User: The target is a protein phosphatase 2C domain-containing protein from an unclassified Persephonella, and the binder is a nanobody.

Target sequence: MKAFYFTNRGNYRDKNEDALLIDKKVIQEDMEKPRESAPSKIIAVADGVGGAAAGEVASKSVLETLADFENLDIEAAIFRAKEKLKKLAEKDPSLNGMATTVAGIKMESDKITVFNCGDSRVYKKAGKFLRILSFDHSKNGVLYSAVGTDTTPEIFIRETSKGIFLIATDGFYSVFEEQELEDIFEENIEKTVSNIMQKLKTKNLYDNTTFIIAEV

Starting nanobody: QVQLQESGGGLVQAGGSLKLSCTASGLTSSTKALGWFRQIARKKREFVASIILVDDHTNYLDSVKGRFIISRDDAKNTLYLQMNSLKPEDTAVYYCAAMAKGRLPFSPDDYNYWGQGTQVTVSS

Backbone model:
């Protein structure tokens, strides 16, 4: 299995509140170019949400919890992550209100599990098309599910087969027209990543921008 | 200009019901969500319920889910909170709020406009 990953605060943000997970490695520091890895268990992105609350703490903590509990069902691991955020906020009131999206795939010997909470996305290549496998928990740009809120999160889970996946926060996918993103994708994922990076240079990155491309 | 005015607060015995109203004027197509928050003295405002205006999708604080119902009447520009099976811990000042620029309806920081509040007191 081969994956390329990238995260950056973008052109207009003071910090990166996105994070990504490659098996046990959580990355939130800005990157200048994609890095390669060979993940075997889990890959995910998280988009720390907004305001005065510490979205960067939420996104990082949720992904660290998923890494720590890789042997649990993914729904159970996400609820452990929610409890972790609650405990952190109890110890430090400045974290109160922190929340994050999460989206990713968990790879097991005979199945691939897609999961999300929020509006970060998992796509799968289907010929020359990209099929959205995740389910957006948003209406008109307003999230109605996230991890770390005082509400029970809605978590979407489905199974899928091997293939080429794109896992991304909205700061990535929203800068592309639908057809533009599909046209970038080629069978060779190294070439696809190179195409993406060239196209990103031509875009205004108004938000934190994070993606993982994996051939599973 | 968006202006919000709450009414319908008061004193009620535990187990009772109360319906709050919020008259909203000046809402525009940029308004994305409306919400109810509550505040006990010297504490931060707590999310109670929200409604996303594009399709009336609702969310509730877990402790009020099944007891409270958020709704709205577009013709009257009014947001409602029906509060049933009230408990002493529901005692607070209740605020309605409107979101134009935010993303997270559970966070008071994401709301741009606020009413003055109405007191709800639930006696044991």
């Amino acid at each position: 299995m081969k994956a390329f990953y990238f995260t950056n605060r973008g052109n207009y943000r003071d910090k990166n509140e996105d994070a990504l997970l490659i098996d046990k490695k959580v990355i939130q520091e800005d990157m200048e170019k994609p890095r390669e890895s060979a993940p075997s268990k889990i890959i995910a992105v998280a988009d720390g949400v907004g305001g005065a609350a510490a979205g960067e703490v939420a996104s990082k903590s949720v992904l660290e919890t998923l890494a720590d509990f890789e042997n649990l069902d993914i729904e159970a691991a996400i609820f452990r992550a929610k409890e972790k955020l609650k405990k952190l906020a109890e110890k430090d009131p400045s974290l109160n209100g922190m929340a994050t999206t999460v989206a990713g795939i968990k790879m097991e010997s005979d199945k691939i599990t897609v999961f999300n909470c929020g509006d970060s996305r998992v796509y799968k290549k289907a010929g020359k098309f990209l099929r959205i496998l995740s389910f957006d928990h948003s209406k008109n740009g307003v999230l109605y599910s996230a991890v770390g809120t005082d509400t029970t999160p809605e978590i979407f889970i489905r199974e899928t087969s091997k293939g080429i996946f794109l896992i991304a926060t909205d700061g990535f996918y929203s800068v592309f027209e639908e057809q533009e993103l599909e046209d970038i994708f080629e069978e060779n994922i190294e070439k696809t990543v190179s195409n993406i990076m060239q196209k990103l240079k031509t875009k205004n990155l108004y938000d934190n921008t994070t993606f993982i491309i994996a051939e599973v | 200009q968006v202006q919000l005015q709450e009414s319908g607060g008061g004193l009620v015995q535990a187990g009772g019901s109360l319906k709050l109203s919020c008259t909203a004027s000046g809402l525009t197509s940029s308004t994305k969500a409306l919400g109810w928050f509550r505040q006990i003295a010297r504490k931060k405002r707590e999310f109670v319920a929200s409604i996303i205006l594009v399709d009336d999708h609702t969310n509730y604080l877990d402790s009020v889910k099944g007891r409270f119902i958020i709704s709205r009447d577009d013709a009257k520009n009014t947001l409602y909170l029906q509060m049933n099976s009230l408990k002493p811990e529901d005692t607070a000042v209740y605020y309605c709020a409107a979101m134009a620029k935010g993303r997270l309806p559970f966070s008071p920081d994401d709301y741009n406009y606020w009413g003055q509040g109405t007191q709800v007191t639930v006696s044991s």

Where is the site?

Model: It lies mostly on target loops, including Lys139 to Tyr144 and Thr149 to Thr152, along with Val49 and an acidic cluster of Asp47, Asp119 and Asp170. Numbering runs sequentially along each chain, without an antibody scheme. All structures and binding changes here are computed predictions, not observations. Each design is compared with its parent, the best design so far.

User: How does the I52V design bind compared with the starting nanobody?

Model: It is predicted to bind more weakly. In CDR2, Ile52 rests against the target's Lys139 and Val142, while valine reaches only Val142. The binder's Asp55 also loses its salt bridge to target Lys139. The shorter side chain probably leaves this patch underfilled.

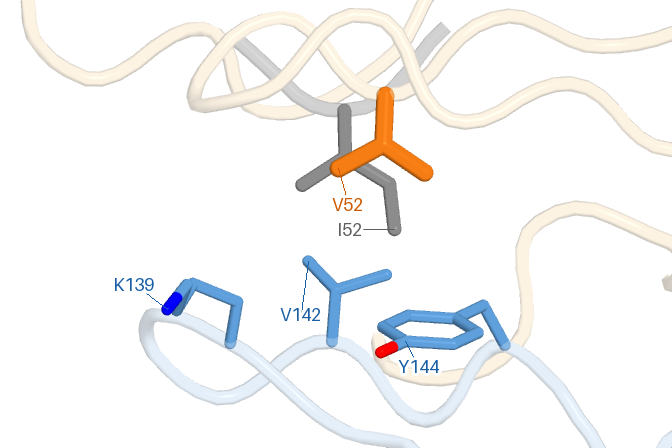
I52V beside target Lys139, Val142 and Tyr144, with the old side chain gray, the new one orange and target residues blue. In every panel, a dashed line is a polar contact in that particular model; a bond that most other predictions lack is treated as absent in the text.

User: Is F106G an upgrade?

Model: No, a predicted downgrade. Phe106 in CDR3 lies against the target's Tyr144, Thr149 and Thr151. Glycine has no side chain and makes no lasting contact, so the lost aromatic packing is the likely cost.

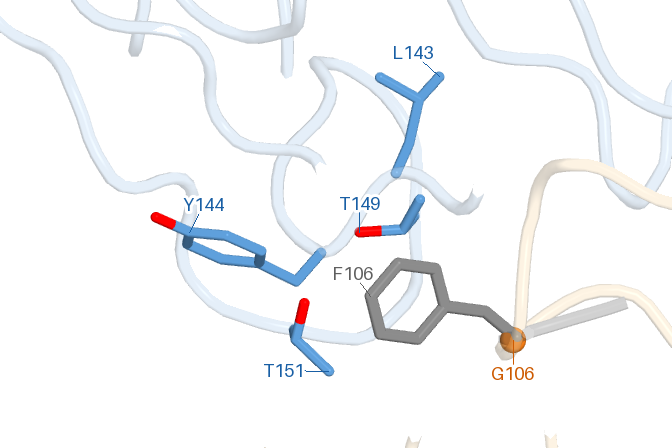
F106G near target Tyr144, Thr149 and Thr151.

User: Evaluate the effect of H57G with R103I on affinity.

Model: Predicted affinity decreases sharply. Arg103 in CDR3 forms salt bridges with the target's acidic cluster, whereas uncharged isoleucine keeps only the backbone hydrogen bond to target Leu143. In CDR2, His57 leans on target Lys139 and Tyr144, while glycine merely grazes Lys139. Both losses plausibly matter, but their shares cannot be separated.

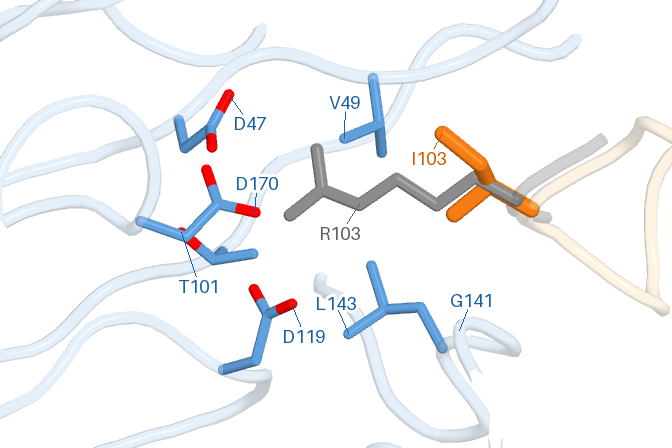
R103I among target Asp47, Asp119, Leu143 and Asp170.

User: What does I52L do to affinity?

Model: It raises predicted affinity, and this design becomes the parent. Leucine keeps the contacts with target Lys139 and Val142 and adds Tyr144. It is the same size as isoleucine but branches farther from the backbone, which may suit this surface. Elsewhere, the binder's His57 gains a hydrogen bond to target Glu154, while its Arg103 loses the salt bridge to target Asp47.

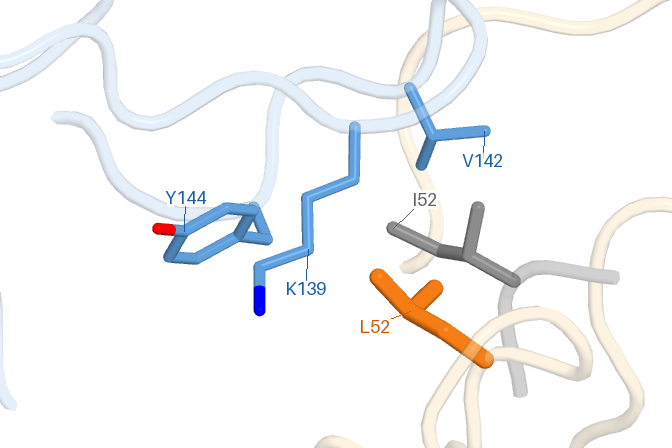
I52L beside target Lys139, Val142 and Tyr144.

User: How does the H57Y design bind compared with the parent?

Model: It is expected to bind more weakly. Like histidine, tyrosine touches target Tyr144 and hydrogen-bonds to Glu154, and it also reaches Lys139. However, the binder's Leu52 loses contact with target Tyr144, and its framework Glu46 comes near the similarly charged target Asp150. The larger ring may disturb the neighboring fit.

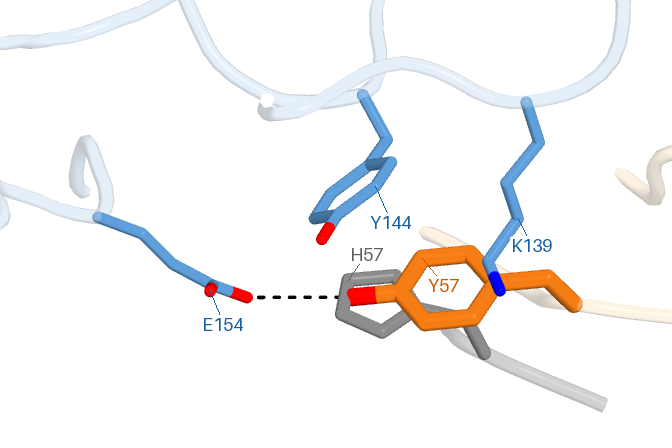
H57Y with target Lys139, Tyr144 and Glu154.

User: Is K32P an upgrade?

Model: No, it is modelled as a downgrade. Lysine and proline at this CDR1 position both touch target Val142, so the contacts do not explain the result. Proline may restrict the loop's backbone unfavorably.

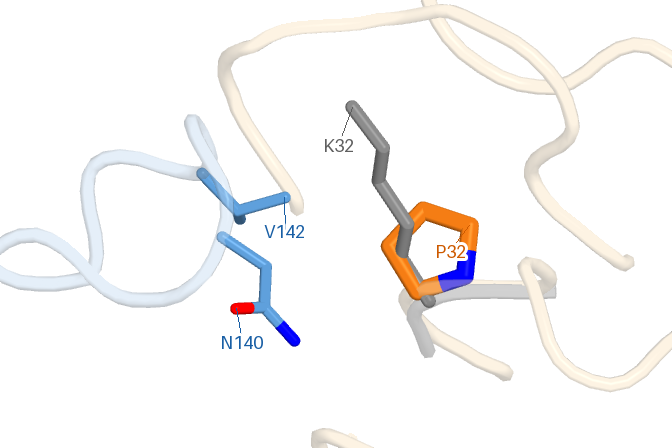
K32P near target Asn140 and Val142.

User: Evaluate the effect of L52F with H57V.

Model: Computed affinity decreases greatly. In the parent, Leu52 covers target Lys139, Val142 and Tyr144, and the binder's His57 engages target Tyr144 and Glu154. The new design cannot be placed reliably on the target, so its contacts are unknown, and neither swap can be blamed alone.

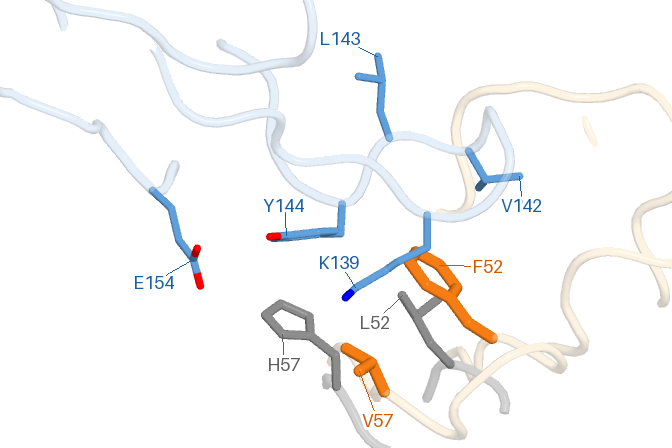
L52F and H57V with target Lys139, Val142, Tyr144 and Glu154.

User: What do L104F and S107D together do to affinity?

Model: They raise it in the prediction, and both CDR3 swaps pass into the parent. Leu104 touches target Val49 and Leu143, and phenylalanine extends that to Ala99, Ala146 and Thr149, apparently filling a largely nonpolar hollow. The binder's Ser107 has no stable contact, and aspartate just brushes target Gly50. The ring offers a plausible explanation, but the gain belongs to the pair.

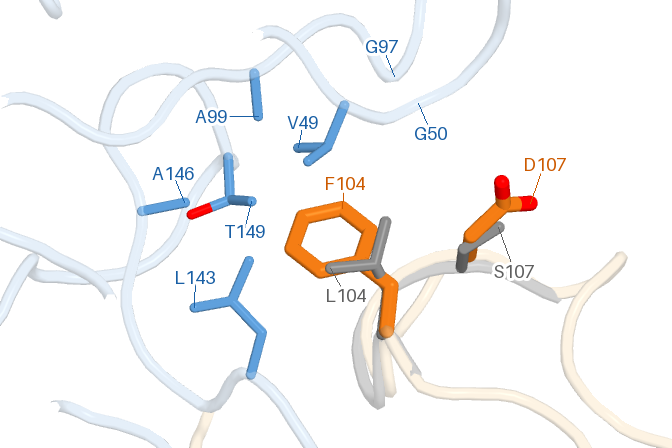
L104F and S107D among target Val49, Gly50, Ala99, Leu143, Ala146 and Thr149.

User: Describe how the L52W design binds compared with the parent.

Model: It is predicted to bind far more weakly. Tryptophan retains leucine's contacts with target Lys139, Val142 and Tyr144 and adds Leu143. Yet the binder's Asp55 stops resting against target Lys139, and its Glu46 approaches target Asp150. The bulky ring may force an awkward fit despite touching more of the target.

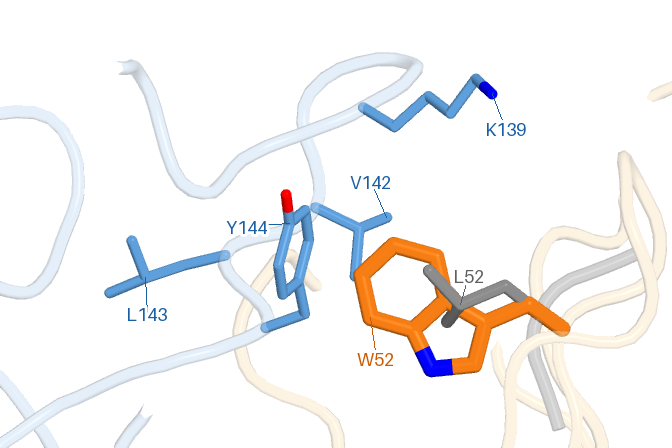
L52W beside target Lys139, Val142, Leu143 and Tyr144.

User: Is P105V an upgrade?

Model: Yes, a predicted upgrade, and it joins the parent. Pro105 in CDR3 touches target Val142. Valine also reaches target Tyr144 and makes a backbone-to-backbone hydrogen bond with Leu143. Unlike proline, it has a backbone NH to donate, which probably helps. The binder's Arg103 regains its salt bridge to target Asp47, although its Glu46 now sits near target Asp150.

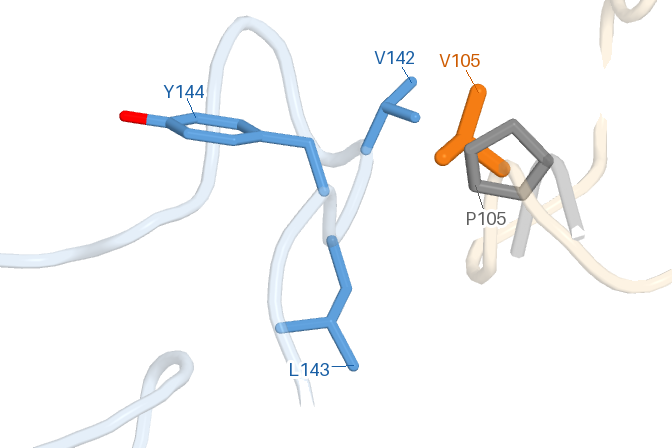
P105V with target Val142, Leu143 and Tyr144.

User: Evaluate the effect of L52F alone.

Model: There is no discernible effect on predicted affinity, so the parent keeps Leu52. Phenylalanine covers the same target residues, Lys139, Val142 and Tyr144. The binder's Lys32 gains a hydrogen bond to the backbone of target Asn140, while its Arg103 loses packing against target Leu143. Such changes may offset each other.

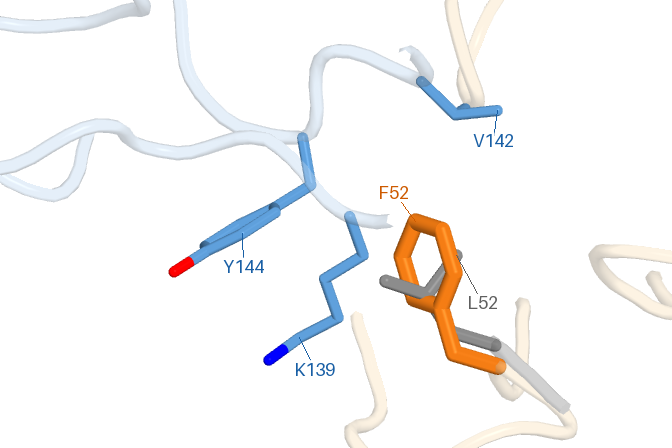
L52F beside target Lys139, Val142 and Tyr144.

User: What does K32H do to affinity?

Model: It lowers modelled affinity. Histidine keeps lysine's contact with target Val142 and adds Asn140. However, the binder's Leu52 and Arg103 lose their packing against target Val142 and Leu143, respectively, which may outweigh the local gain.

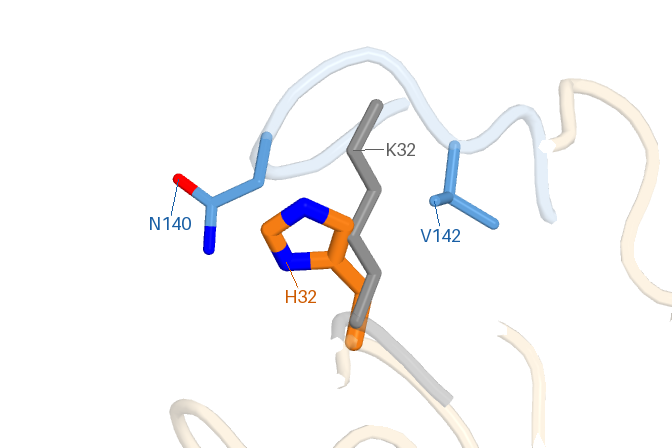
K32H near target Asn140 and Val142.

User: How does the L52P design bind compared with the parent?

Model: It is expected to bind much more weakly. Proline holds none of leucine's contacts with target Lys139, Val142 and Tyr144, and the binder's Val54 also parts from target Lys139. Besides leaving the patch uncovered, proline may distort CDR2.

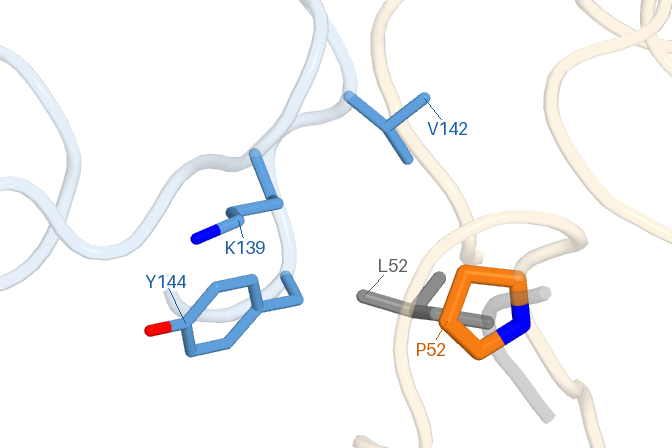
L52P with target Lys139, Val142 and Tyr144.

User: Is L52F with N59T an upgrade?

Model: No, a computed downgrade. Phenylalanine again preserves leucine's contacts. Asn59 in CDR2 hydrogen-bonds to the backbone of target Tyr144, whereas threonine only skims Tyr144 and Thr151. The binder also loses its His57 bond to target Glu154 and its Phe47 contact with target Thr151. Since L52F alone changes little in this parent, N59T is the likely cause, perhaps because threonine is too short to make the bond.

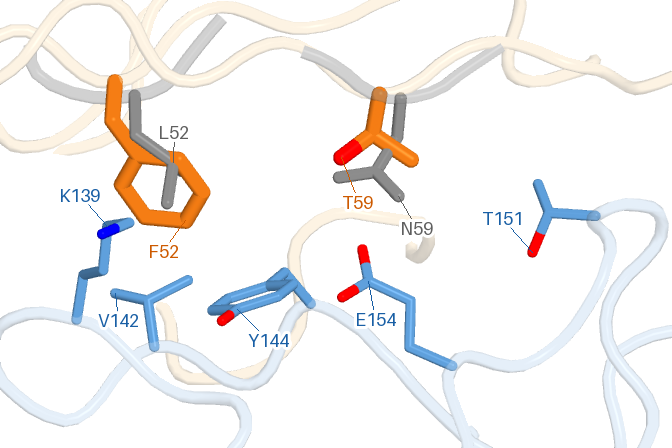
L52F and N59T among target Lys139, Val142, Tyr144, Thr151 and Glu154.

User: Evaluate the effect of D55N with D107S.

Model: Predicted affinity shows no clear change, and the parent stays. Asp55 in CDR2 has a salt bridge to target Lys139, which neutral asparagine hardly reaches. The parent's Asp107 now hydrogen-bonds to the backbone of target Gly51, while serine makes only glancing contact with Gly50 and Gly51. These polar links may add little because water competes for them, though neither swap is isolated here.

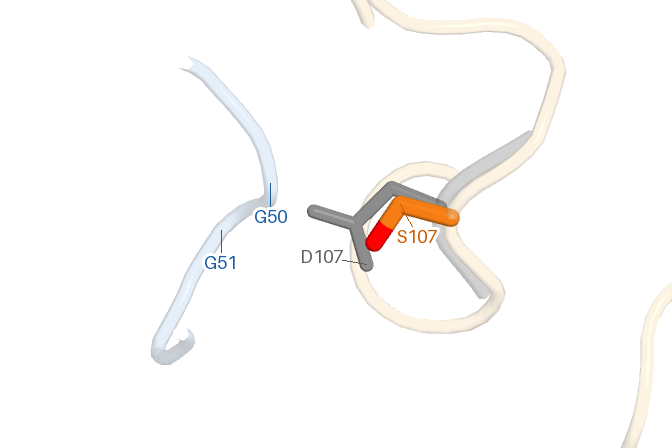
D107S near target Gly50 and Gly51.

User: What do L52M and H57W together do to affinity?

Model: They lower predicted affinity. Methionine matches leucine's contacts with target Lys139, Val142 and Tyr144. Tryptophan lies against target Lys139 and Tyr144 but lacks histidine's hydrogen bond to Glu154, and the binder's Arg103 loses packing against target Leu143. The missing bond, the larger ring or methionine's flexibility could each contribute.

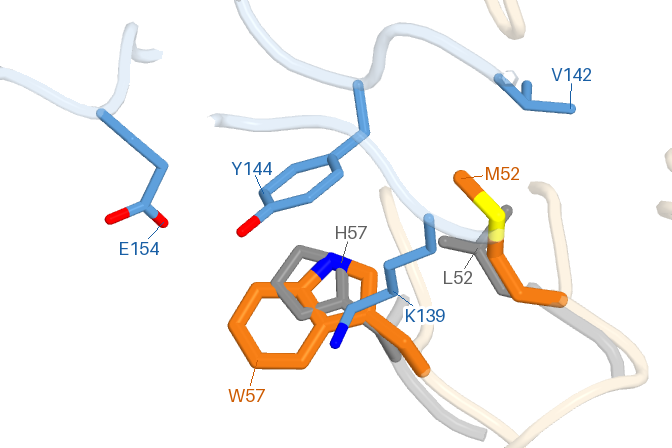
L52M and H57W with target Lys139, Val142, Tyr144 and Glu154.

User: Which design is best overall?

Model: It is the one carrying I52L, L104F, P105V and S107D. It is predicted to bind far better than the starting nanobody, and its interface is modelled with confidence.

Final sequence: QVQLQESGGGLVQAGGSLKLSCTASGLTSSTKALGWFRQIARKKREFVASILLVDDHTNYLDSVKGRFIISRDDAKNTLYLQMNSLKPEDTAVYYCAAMAKGRFVFDPDDYNYWGQGTQVTVSS

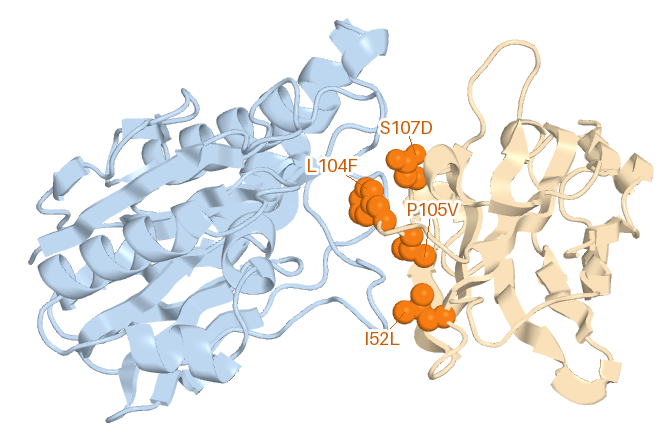
The whole final complex, with the target pale blue, the binder pale orange and side chains that differ from the start as orange spheres.

User: What does this target want from a binder?

Model: The predictions favor a CDR3 that combines positive charge with nonpolar packing. The binder's Arg103 meets the target's acidic cluster, and its Phe104 and Phe106 lay aromatic rings around target Val49, Leu143, Tyr144 and Thr149. At binder position 105, valine is preferred to proline, probably because it can both pack and hydrogen-bond through its backbone. The support for Arg103 and Phe104 comes only from paired swaps.

In CDR2, the predictions favor a well-fitted hydrophobic residue at 52, with leucine and phenylalanine about equal. They also favor keeping the binder's His57 and Asn59, which hydrogen-bond to target Glu154 and the Tyr144 backbone, respectively. In CDR1, Lys32 does better than histidine or proline. The binder's charges at 55 and 107 appear dispensable when removed together. Its framework residues Phe47, Leu61 and Asp62 meet the target's Asp150 to Thr152 stretch, but their importance is untested.

The predictions argue against valine, proline or tryptophan at binder position 52, larger rings at 57, and stripping the side chain from 106. A swap that touches more of the target can still fare worse, so the contacts it costs elsewhere deserve as much attention as those it adds.